# Designing a minibinder for Cysteine-rich DPF motif domain-containing protein 1

The target is Cysteine-rich DPF motif domain-containing protein 1.

Target sequence: MADDKQHDRRVFSCTTCDFTVDYHYKGRKPPFANCILLHEECYVLKDPFSTSGGFVTVGGLCSMCNRDVCLSNGCSLFYTQRFCTNCSVKHIQEFPHELQQEIMHKLKS

Starting binder sequence: NNFFMIQPFEVEDSNEIGFAVTLIKNGKLKGLKAFYDKEEDKLSIVEYDSEELTEEDEKELEKELSKAIRRYKLQ

Predicted starting complex, target first:
Amino acid sequence: MADDKQHDRRVFSCTTCDFTVDYHYKGRKPPFANCILLHEECYVLKDPFSTSGGFVTVGGLCSMCNRDVCLSNGCSLFYTQRFCTNCSVKHIQEFPHELQQEIMHKLKS
Amino acid sequence: NNFFMIQPFEVEDSNEIGFAVTLIKNGKLKGLKAFYDKEEDKLSIVEYDSEELTEEDEKELEKELSKAIRRYKLQ
């Protein structure tokens, strides 16, 4: 397949809510944020107004289905790894009981 | 309609867990950090770009950070 990535443009889009943004880095150790190790690979933007290595994180991958999801509570949760809402519901019995209540509450929304 | 994104991170040589917070409001991305001290069981919010939080935003942020801390404690 040939083709196609956007050569000079790094775009993140959440598969659940369609939130879309250009990002600067994908990984766990943004080079512009020293001494920080993210708990997962994330899509990261550099904060141009910060003098202390500021950054914002916007998305990651579901560890079960590998779809891109934003980090908002409605689209994913992080517990040891990131799970999109769909996979968290599908595998709800694999989570601690307290998290099962959170996951079920998302469905009622 | 979700306004906060929260990502945990480790800080080298620290007993704190960091949370990178992204606020999305009115088409703008704003960031702040919170640090959870594992020994004191204490959360500190460090605002470097987000002095525009309303009282409602602060309440929602505290709620989301409490969930993130709870998930960390369940590990």
């Amino acid at each position: 397949m040939a083709d196609d990535k956007q050569h000079d443009r790094r775009v993140f889009s959440c598969t659940t809510c369609d939130f879309t943004v250009d990002y600067h880095y994908k990984g766990r150790k943004p080079p512009f944020a020293n001494c920080i190790l993210l708990h997962e690979e994330c899509y990261v933007l550099k904060d141009p107004f910060s003098t202390s290595g500021g950054f914002v994180t916007v998305g990651g991958l579901c560890s079960m289905c590998n779809r891109d999801v934003c980090l908002s509570n409605g689209c994913s949760l992080f517990y040891t790894q990131r799970f999109c809402t769909n996979c968290s519901v599908k595998h709800i019995q694999e989570f601690p009981h307290e998290l099962q209540q959170e996951i079920m509450h998302k469905l009622k929304s | 309609n979700n306004f906060f994104m929260i990502q945990p991170f480790e800080v080298e040589d620290s007993n704190e867990i960091g949370f990178a917070v992204t606020l999305i409001k009115n088409g703008k991305l704003k960031g702040l950090k919170a640090f959870y001290d594992k020994e004191e069981d204490k959360l500190s919010i460090v605002e470097y770009d987000s002095e525009e939080l309303t009282e409602e935003d602060e309440k929602e942020l505290e709620k989301e950070l409490s969930k993130a801390i709870r998930r960390y404690k369940l590990q």

All structures and binding outcomes here are model predictions, so experiments might show something different.

## L74F

Is L74F predicted to weaken or strengthen the starting binder's association with the target?

Result: Weaken it. In the binder's helix, L74 rests against target E98. Phenylalanine also reaches target Y79 and P96, but neighbouring binder Q75 loses its hydrogen bond to the backbone of target T80. The ring may gain its contacts by displacing the binder's tail. The starting design remains the incumbent, meaning the best design so far, on which each variant is built.

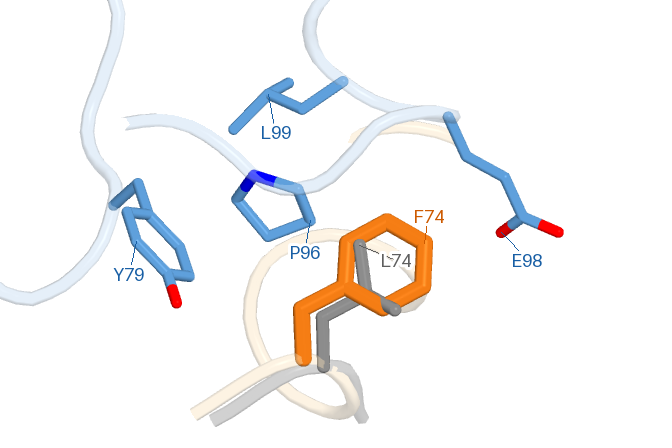
L74F beside target Y79, P96, E98 and L99, with the old side chain gray, the new one orange and target residues blue. The close-ups each come from a single predicted structure, whose polar contacts are dashed; the description keeps to bonds found in a majority of the models.

## M5V

After M5V, does predicted binding go down?

Result: Yes, sharply. M5, on the binder's first strand, nestles among target F19, V58, C70, L71 and S72, a largely hydrophobic pocket. With valine, the binder cannot be placed reliably, so there are no new contacts to inspect. A short, branched side chain probably cannot fill the space that methionine reaches.

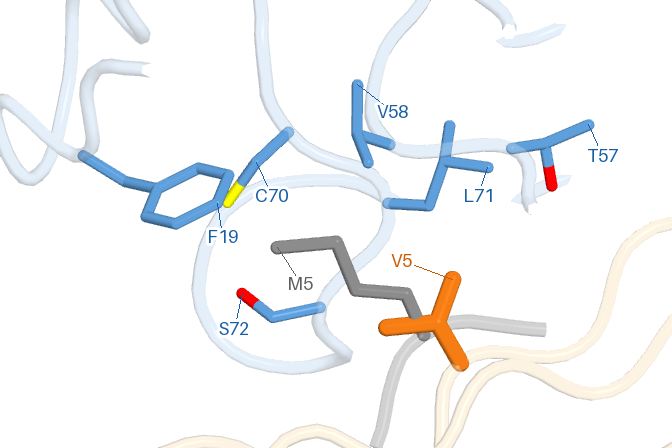
M5V with target F19, V58, C70, L71 and S72.

## F4L+A20W+L74V

Does F4L+A20W+L74V leave modelled binding better or worse than the incumbent's?

Result: Neither; it looks about equal. Binder position 4 stays peripheral. On the second strand, W20 keeps alanine's contact with target F55 and adds I36, while binder V74 touches target Y79, P96 and L99 as well as E98. These gains may be offset by the loss of hydrogen bonds from binder Q7 to target R82 and binder P8 to target H39. The substitutions are not kept.

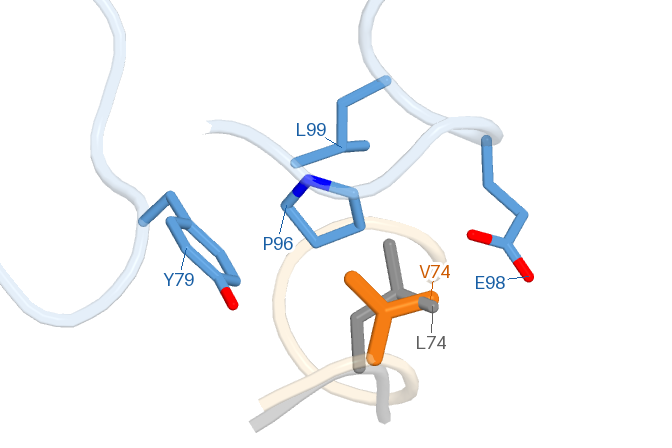
L74V with target Y79, P96, E98 and L99.

## E10L+A20W+G31I

Should E10L+A20W+G31I be considered a predicted downgrade from the incumbent?

Result: Yes, a severe one. In the incumbent, binder E10 pairs its backbone with target L37, binder A20 meets target F55, and binder G31 grazes target V56. The variant yields no trustworthy complex. Since A20W was tolerated in other company, suspicion falls on E10L or on crowding where isoleucine replaces glycine, but neither is tested alone.

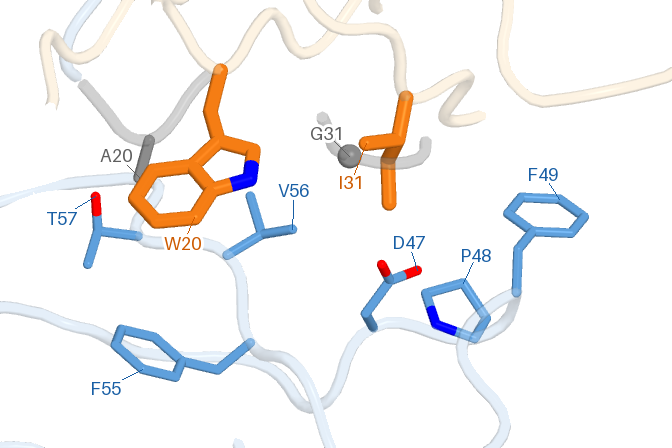
G31I and A20W with target D47, F49, F55 and V56.

## M5A

Would one expect M5A to bind less well than the incumbent?

Result: Yes, it is expected to bind more weakly. Alanine touches only L71 in the target pocket that methionine filled, and binder L74 also slips away from target E98. Leaving the hydrophobic pocket mostly empty is the likely cost.

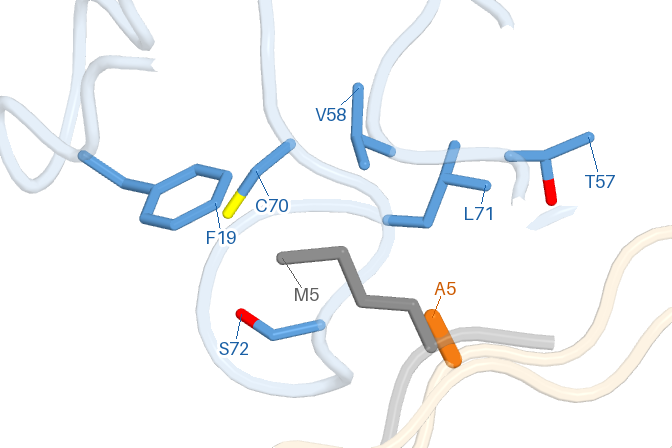
M5A with target F19, V58, C70, L71 and S72.

## M5Q+Q7E+Y48F

Is M5Q+Q7E+Y48F predicted to bind more tightly than the incumbent?

Result: No; predicted binding is much weaker. Binder Q5 touches target L71 and hydrogen bonds to its backbone, but abandons the rest of the pocket. Binder E7 turns the hydrogen bond with target R82 into a salt bridge, and binder loop position 48 loses its faint contacts. The backbone bond between binder P8 and target H39 also goes. The new polar interactions apparently cannot repay these losses.

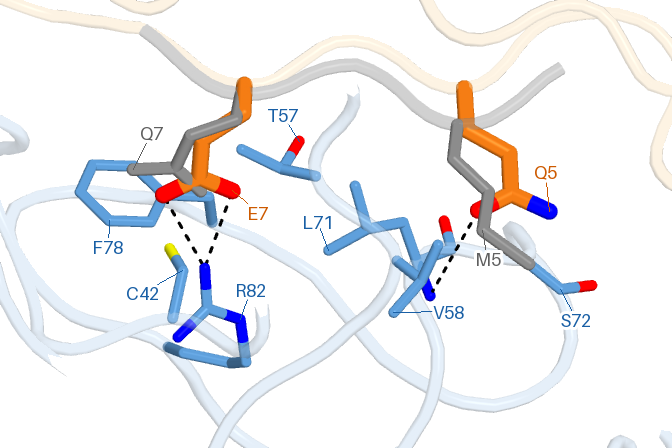
Q7E and M5Q with target C42, T57, L71 and R82.

## M5N+P8A+Y48F

Does M5N+P8A+Y48F weaken or strengthen the modelled association?

Result: It weakens it. Binder N5 retains only L71 of the target pocket. Binder A8 preserves the backbone bond to target H39 but lacks proline's contact with target F78, while binder F48 settles against target S50. Reduced hydrophobic packing along the first strand is a plausible cause.

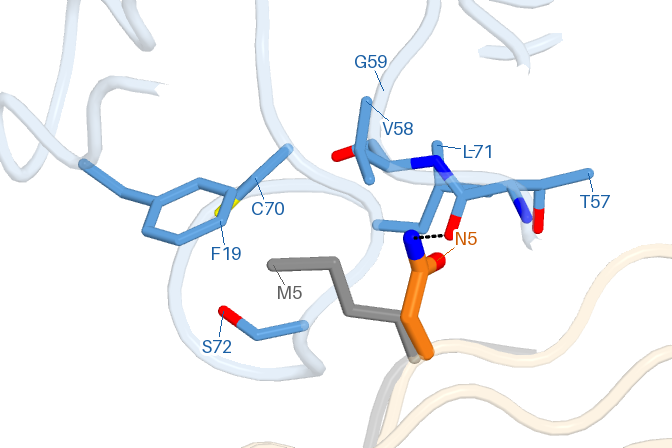
M5N with target F19, V58, C70, L71 and S72.

## F9M+K38M+D49S

With F9M+K38M+D49S, does computed binding fall?

Result: No, it rises instead. On the binder's first strand, M9 lies against target I36 and L38, as phenylalanine did. In the binder's loops, position 38 still has no lasting contact and position 49 still skims target F49. Elsewhere, binder L29 gains target V56 and binder R70 gains target E98, while binder Q7 loses some packing. Flexible methionine may let the strand settle better, though the credit cannot be divided. This variant becomes the incumbent.

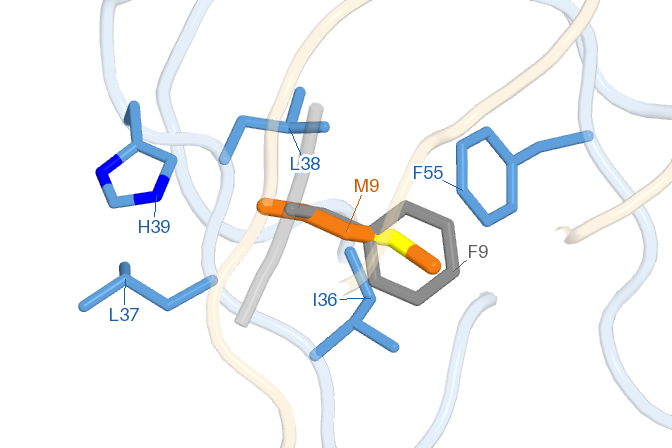
F9M with target I36, L37, L38 and H39.

## R70M

Is predicted binding better or worse with R70M than with the new incumbent?

Result: Neither; the two look much alike. R70, in the binder's helix, forms a salt bridge with target E98. Methionine gives that up and leans on target L99, which binder L74 now touches too. Hydrophobic contact seems to compensate for the charge pair, and R70 stays.

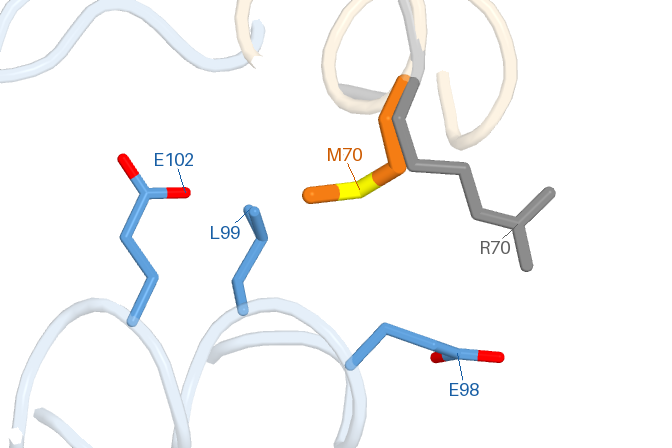
R70M with target E98, L99 and E102.

## V11A

Do the predictions make V11A a downgrade from the incumbent?

Result: No, an upgrade. Binder V11, in the loop after the first strand, only brushes target C35, and alanine has no persistent contact. Binder E12 lets go of target C35, backbone bond included, while binder E10 gains a hydrogen bond to target H39. The smaller residue may let the loop lie more favorably. V11A is carried forward.

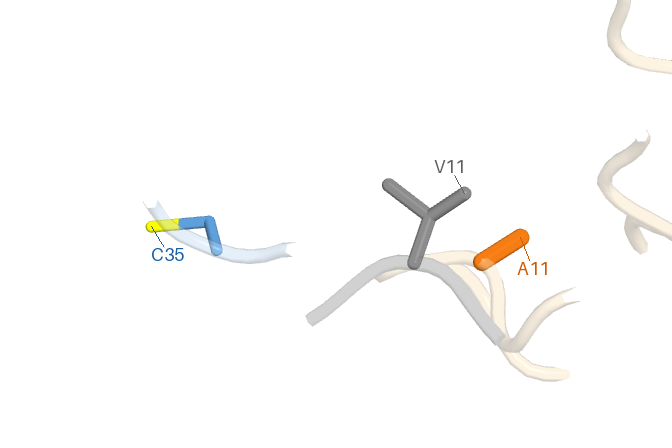
V11A with target C35.

## M5N+P8A

Would one expect poorer binding from M5N+P8A than from the incumbent?

Result: Yes, predicted binding is far weaker. The binder gives up both the methionine in the target's pocket and the proline against target H39 and F78, and no dependable binding arrangement emerges. This pair also fared poorly alongside Y48F, which suggests that the improved binder still relies on first-strand packing.

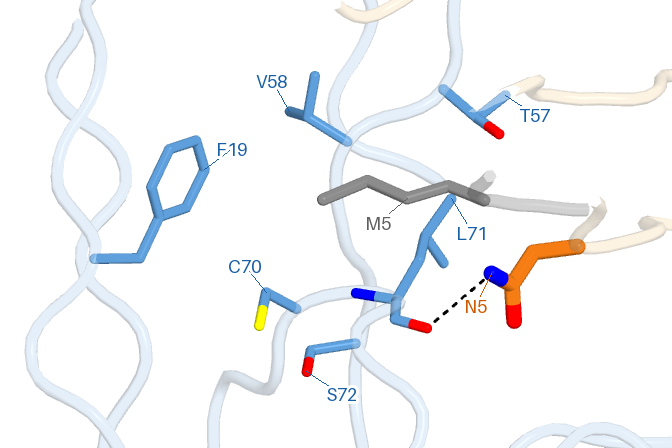
M5N with target F19, T57, V58, C70, L71 and S72.

## K30A+Y48H+K67F

Does K30A+Y48H+K67F bind more tightly than the incumbent in the model?

Result: No, modelled binding is essentially unchanged. Binder positions 30 and 67 are marginal before and after. Binder H48 loses tyrosine's packing against target G54 and F55. In the helix, binder R70 loses its salt bridge to target E98 as binder R71 gains packing with target E102. The lost contacts appear dispensable or replaceable, and the incumbent stands.

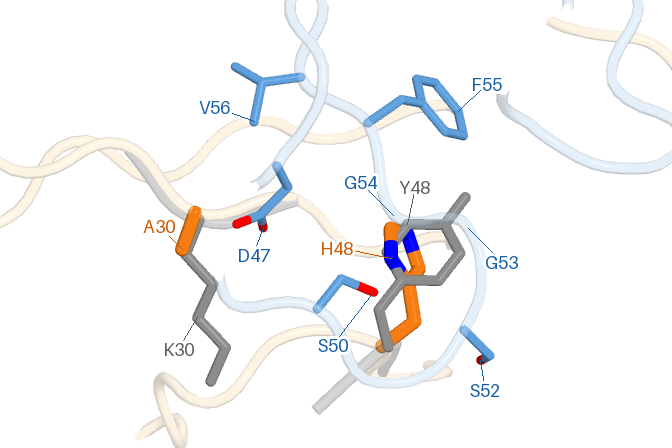
Y48H and K30A with target D47, S50, G54, F55 and V56.

## M9V+Y48I+E64N

Is M9V+Y48I+E64N expected to weaken or strengthen the association?

Result: Weaken it greatly. Binder V9 makes a backbone hydrogen bond to target H39 but no longer reaches I36 and L38, and binder E10 loses its hydrogen bond to target H39. Binder I48 keeps target G54 but not F55, while binder N64 preserves the hydrogen bond to target N73. Because losing the packing at position 48 was just tolerated, the short valine is the likeliest cause.

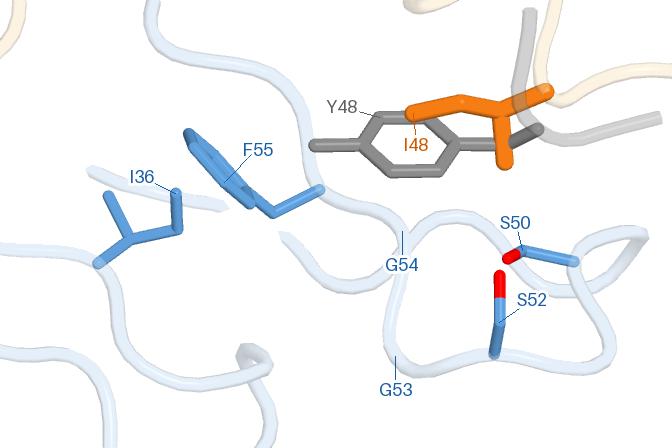
Y48I with target S50, G53, G54 and F55.

## M5Y+A20I

Does predicted binding drop after M5Y+A20I?

Result: Yes, steeply. Binder Y5 touches the same pocket residues as the incumbent's methionine, and binder I20 still meets target F55. However, binder Q7 shifts toward target E40 and T57, and hydrogen bonds vanish from binder I6 and Q7 to target R82 and from binder E10 to target H39. The added bulk may push the first strand out of position.

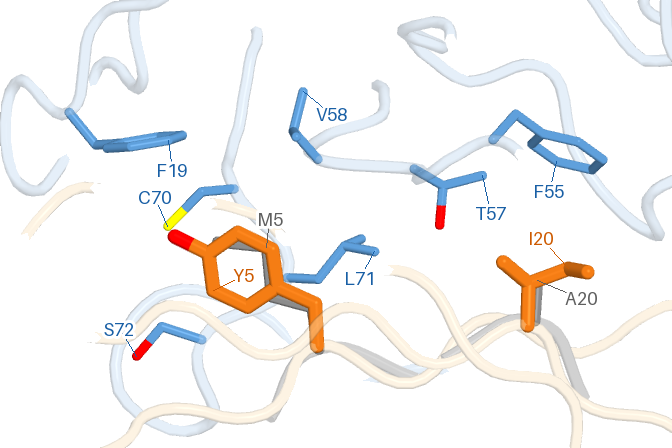
M5Y and A20I with target F55, V58, C70, L71 and S72.

## Q7E+M9I+Q75D

Does Q7E+M9I+Q75D make computed binding better or worse than the incumbent's?

Result: Much worse. Binder E7 forms a salt bridge with target R82 but sits close to the negative charge of target E40, a conflict that neutral glutamine avoids. Binder I9 retains target I36 and L38. At the binder's end, D75 loses glutamine's contact with target Y79 and its hydrogen bond to the target T80 backbone. Repulsion and the shorter terminal side chain could both contribute.

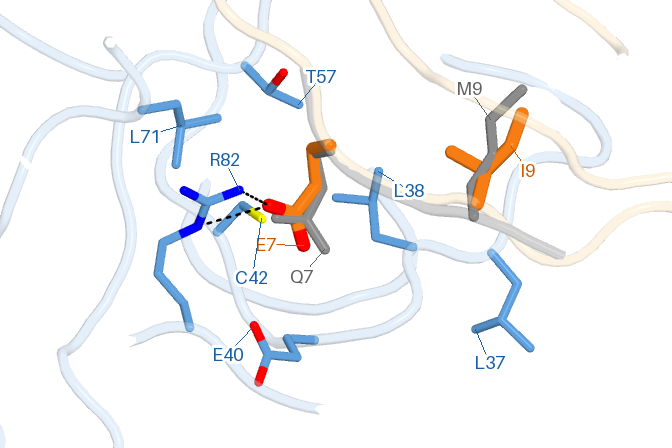
Q7E and M9I with target L38, E40, C42 and R82.

## M5N+L29P+K33G

Should M5N+L29P+K33G count as a step down in predicted binding?

Result: Yes, a large one. Binder N5 touches target L71 and hydrogen bonds to the S72 backbone, but loses target V58 and C70. On the binder's third strand, P29 keeps the contact with target V56, and G33 loses a glancing one with target I36. The underfilled pocket probably matters, and proline and glycine may also destabilize the strand.

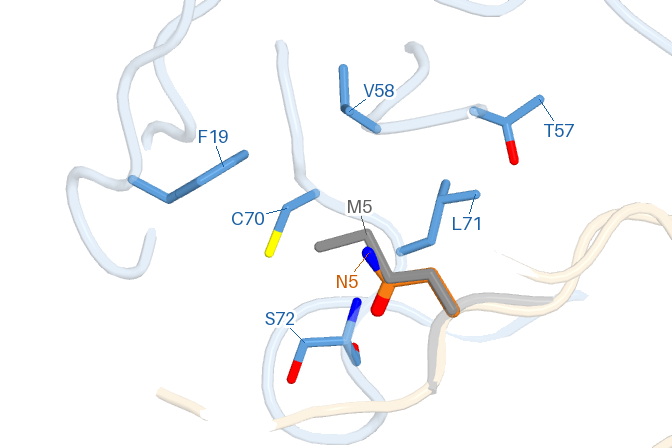
M5N with target V58, C70, L71 and S72.

## M5F+T22I

Would M5F+T22I be expected to bind less well than the incumbent?

Result: Yes, it is expected to bind much more weakly. Binder F5 contacts target F19, V58 and L71 but loses C70 and S72. Binder I22 keeps target V56 and adds F49, yet lacks the hydroxyl with which threonine can bond to the target T57 backbone. The whole binder shifts, and its I6 and Q7 lose their bonds to target R82. Greater hydrophobicity seems a poor substitute for precise fit.

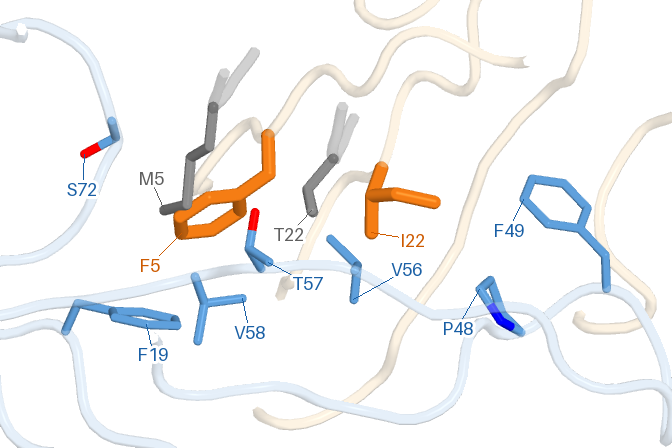
M5F and T22I with target F19, F49, V56, T57 and V58.

## K67P+Y72E

Is tighter binding predicted for K67P+Y72E than for the incumbent?

Result: Yes, it is predicted to bind more tightly. Both positions lie in the binder's helix. P67 grazes target E102 as lysine did, and E72 brushes target H39 and F78 where tyrosine had no stable contact. Binder R71 gains a hydrogen bond to the target F78 backbone, and binder Y48 gains target G53. Meanwhile, binder E64, R70 and L74 lose polar links to target N73, E98 and Y79, respectively. Proline may reshape the helix, but the contacts do not clearly explain the gain. Both substitutions are kept.

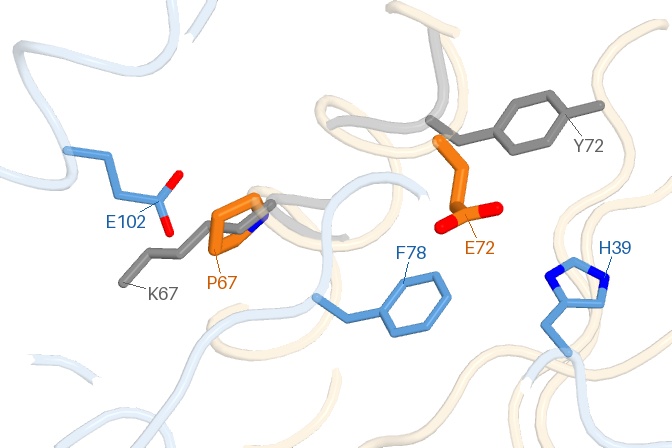
K67P and Y72E with target H39, F78 and E102.

## What the target wants from a binder

The best design overall is F9M+V11A+K38M+D49S+K67P+Y72E. It is predicted to bind far better than the start, with a confidently modelled interface.

Final sequence: NNFFMIQPMEAEDSNEIGFAVTLIKNGKLKGLKAFYDMEEDKLSIVEYSSEELTEEDEKELEKELSPAIRREKLQ

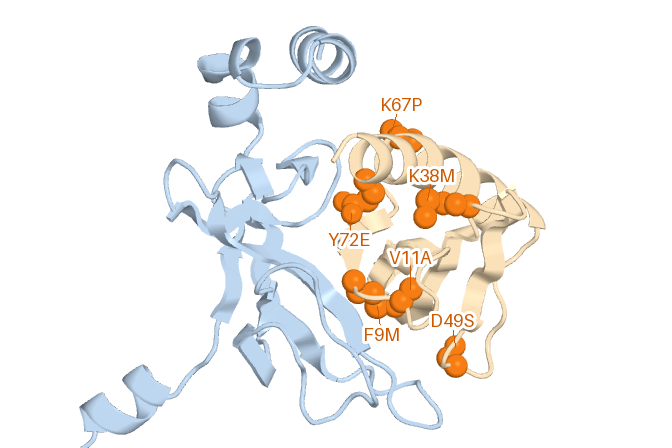
The whole final complex, with the target pale blue, the binder pale orange and side chains that differ from the start as orange spheres.

The predictions favor an interface built around the binder's first strand. Methionine at position 5 suits the pocket of target F19, V58, C70, L71 and S72, and every variant with a smaller, polar or aromatic replacement fares worse. Evidence from combined substitutions points to neutral glutamine at 7 beside target R82, proline at 8 against target H39 and F78, and methionine at 9 over target I36 and L38. Backbone hydrogen bonds from binder P8 and E10 to target H39 and L37 align this segment.

Around it, the favored design keeps a small A20 against target F55, a hydroxyl-bearing T22 at the target T57 backbone, and a positive R71 paired with target E102. Alanine is preferred to valine at binder position 11, whereas positions 48 and 70 tolerate some change.

The predictions argue against phenylalanine at binder position 74 and, less directly, against glutamate at 7 and valine or isoleucine at 9. They tend to reward adjustments around the interface that leave the first strand seated, and extra contacts alone are no assurance of improvement.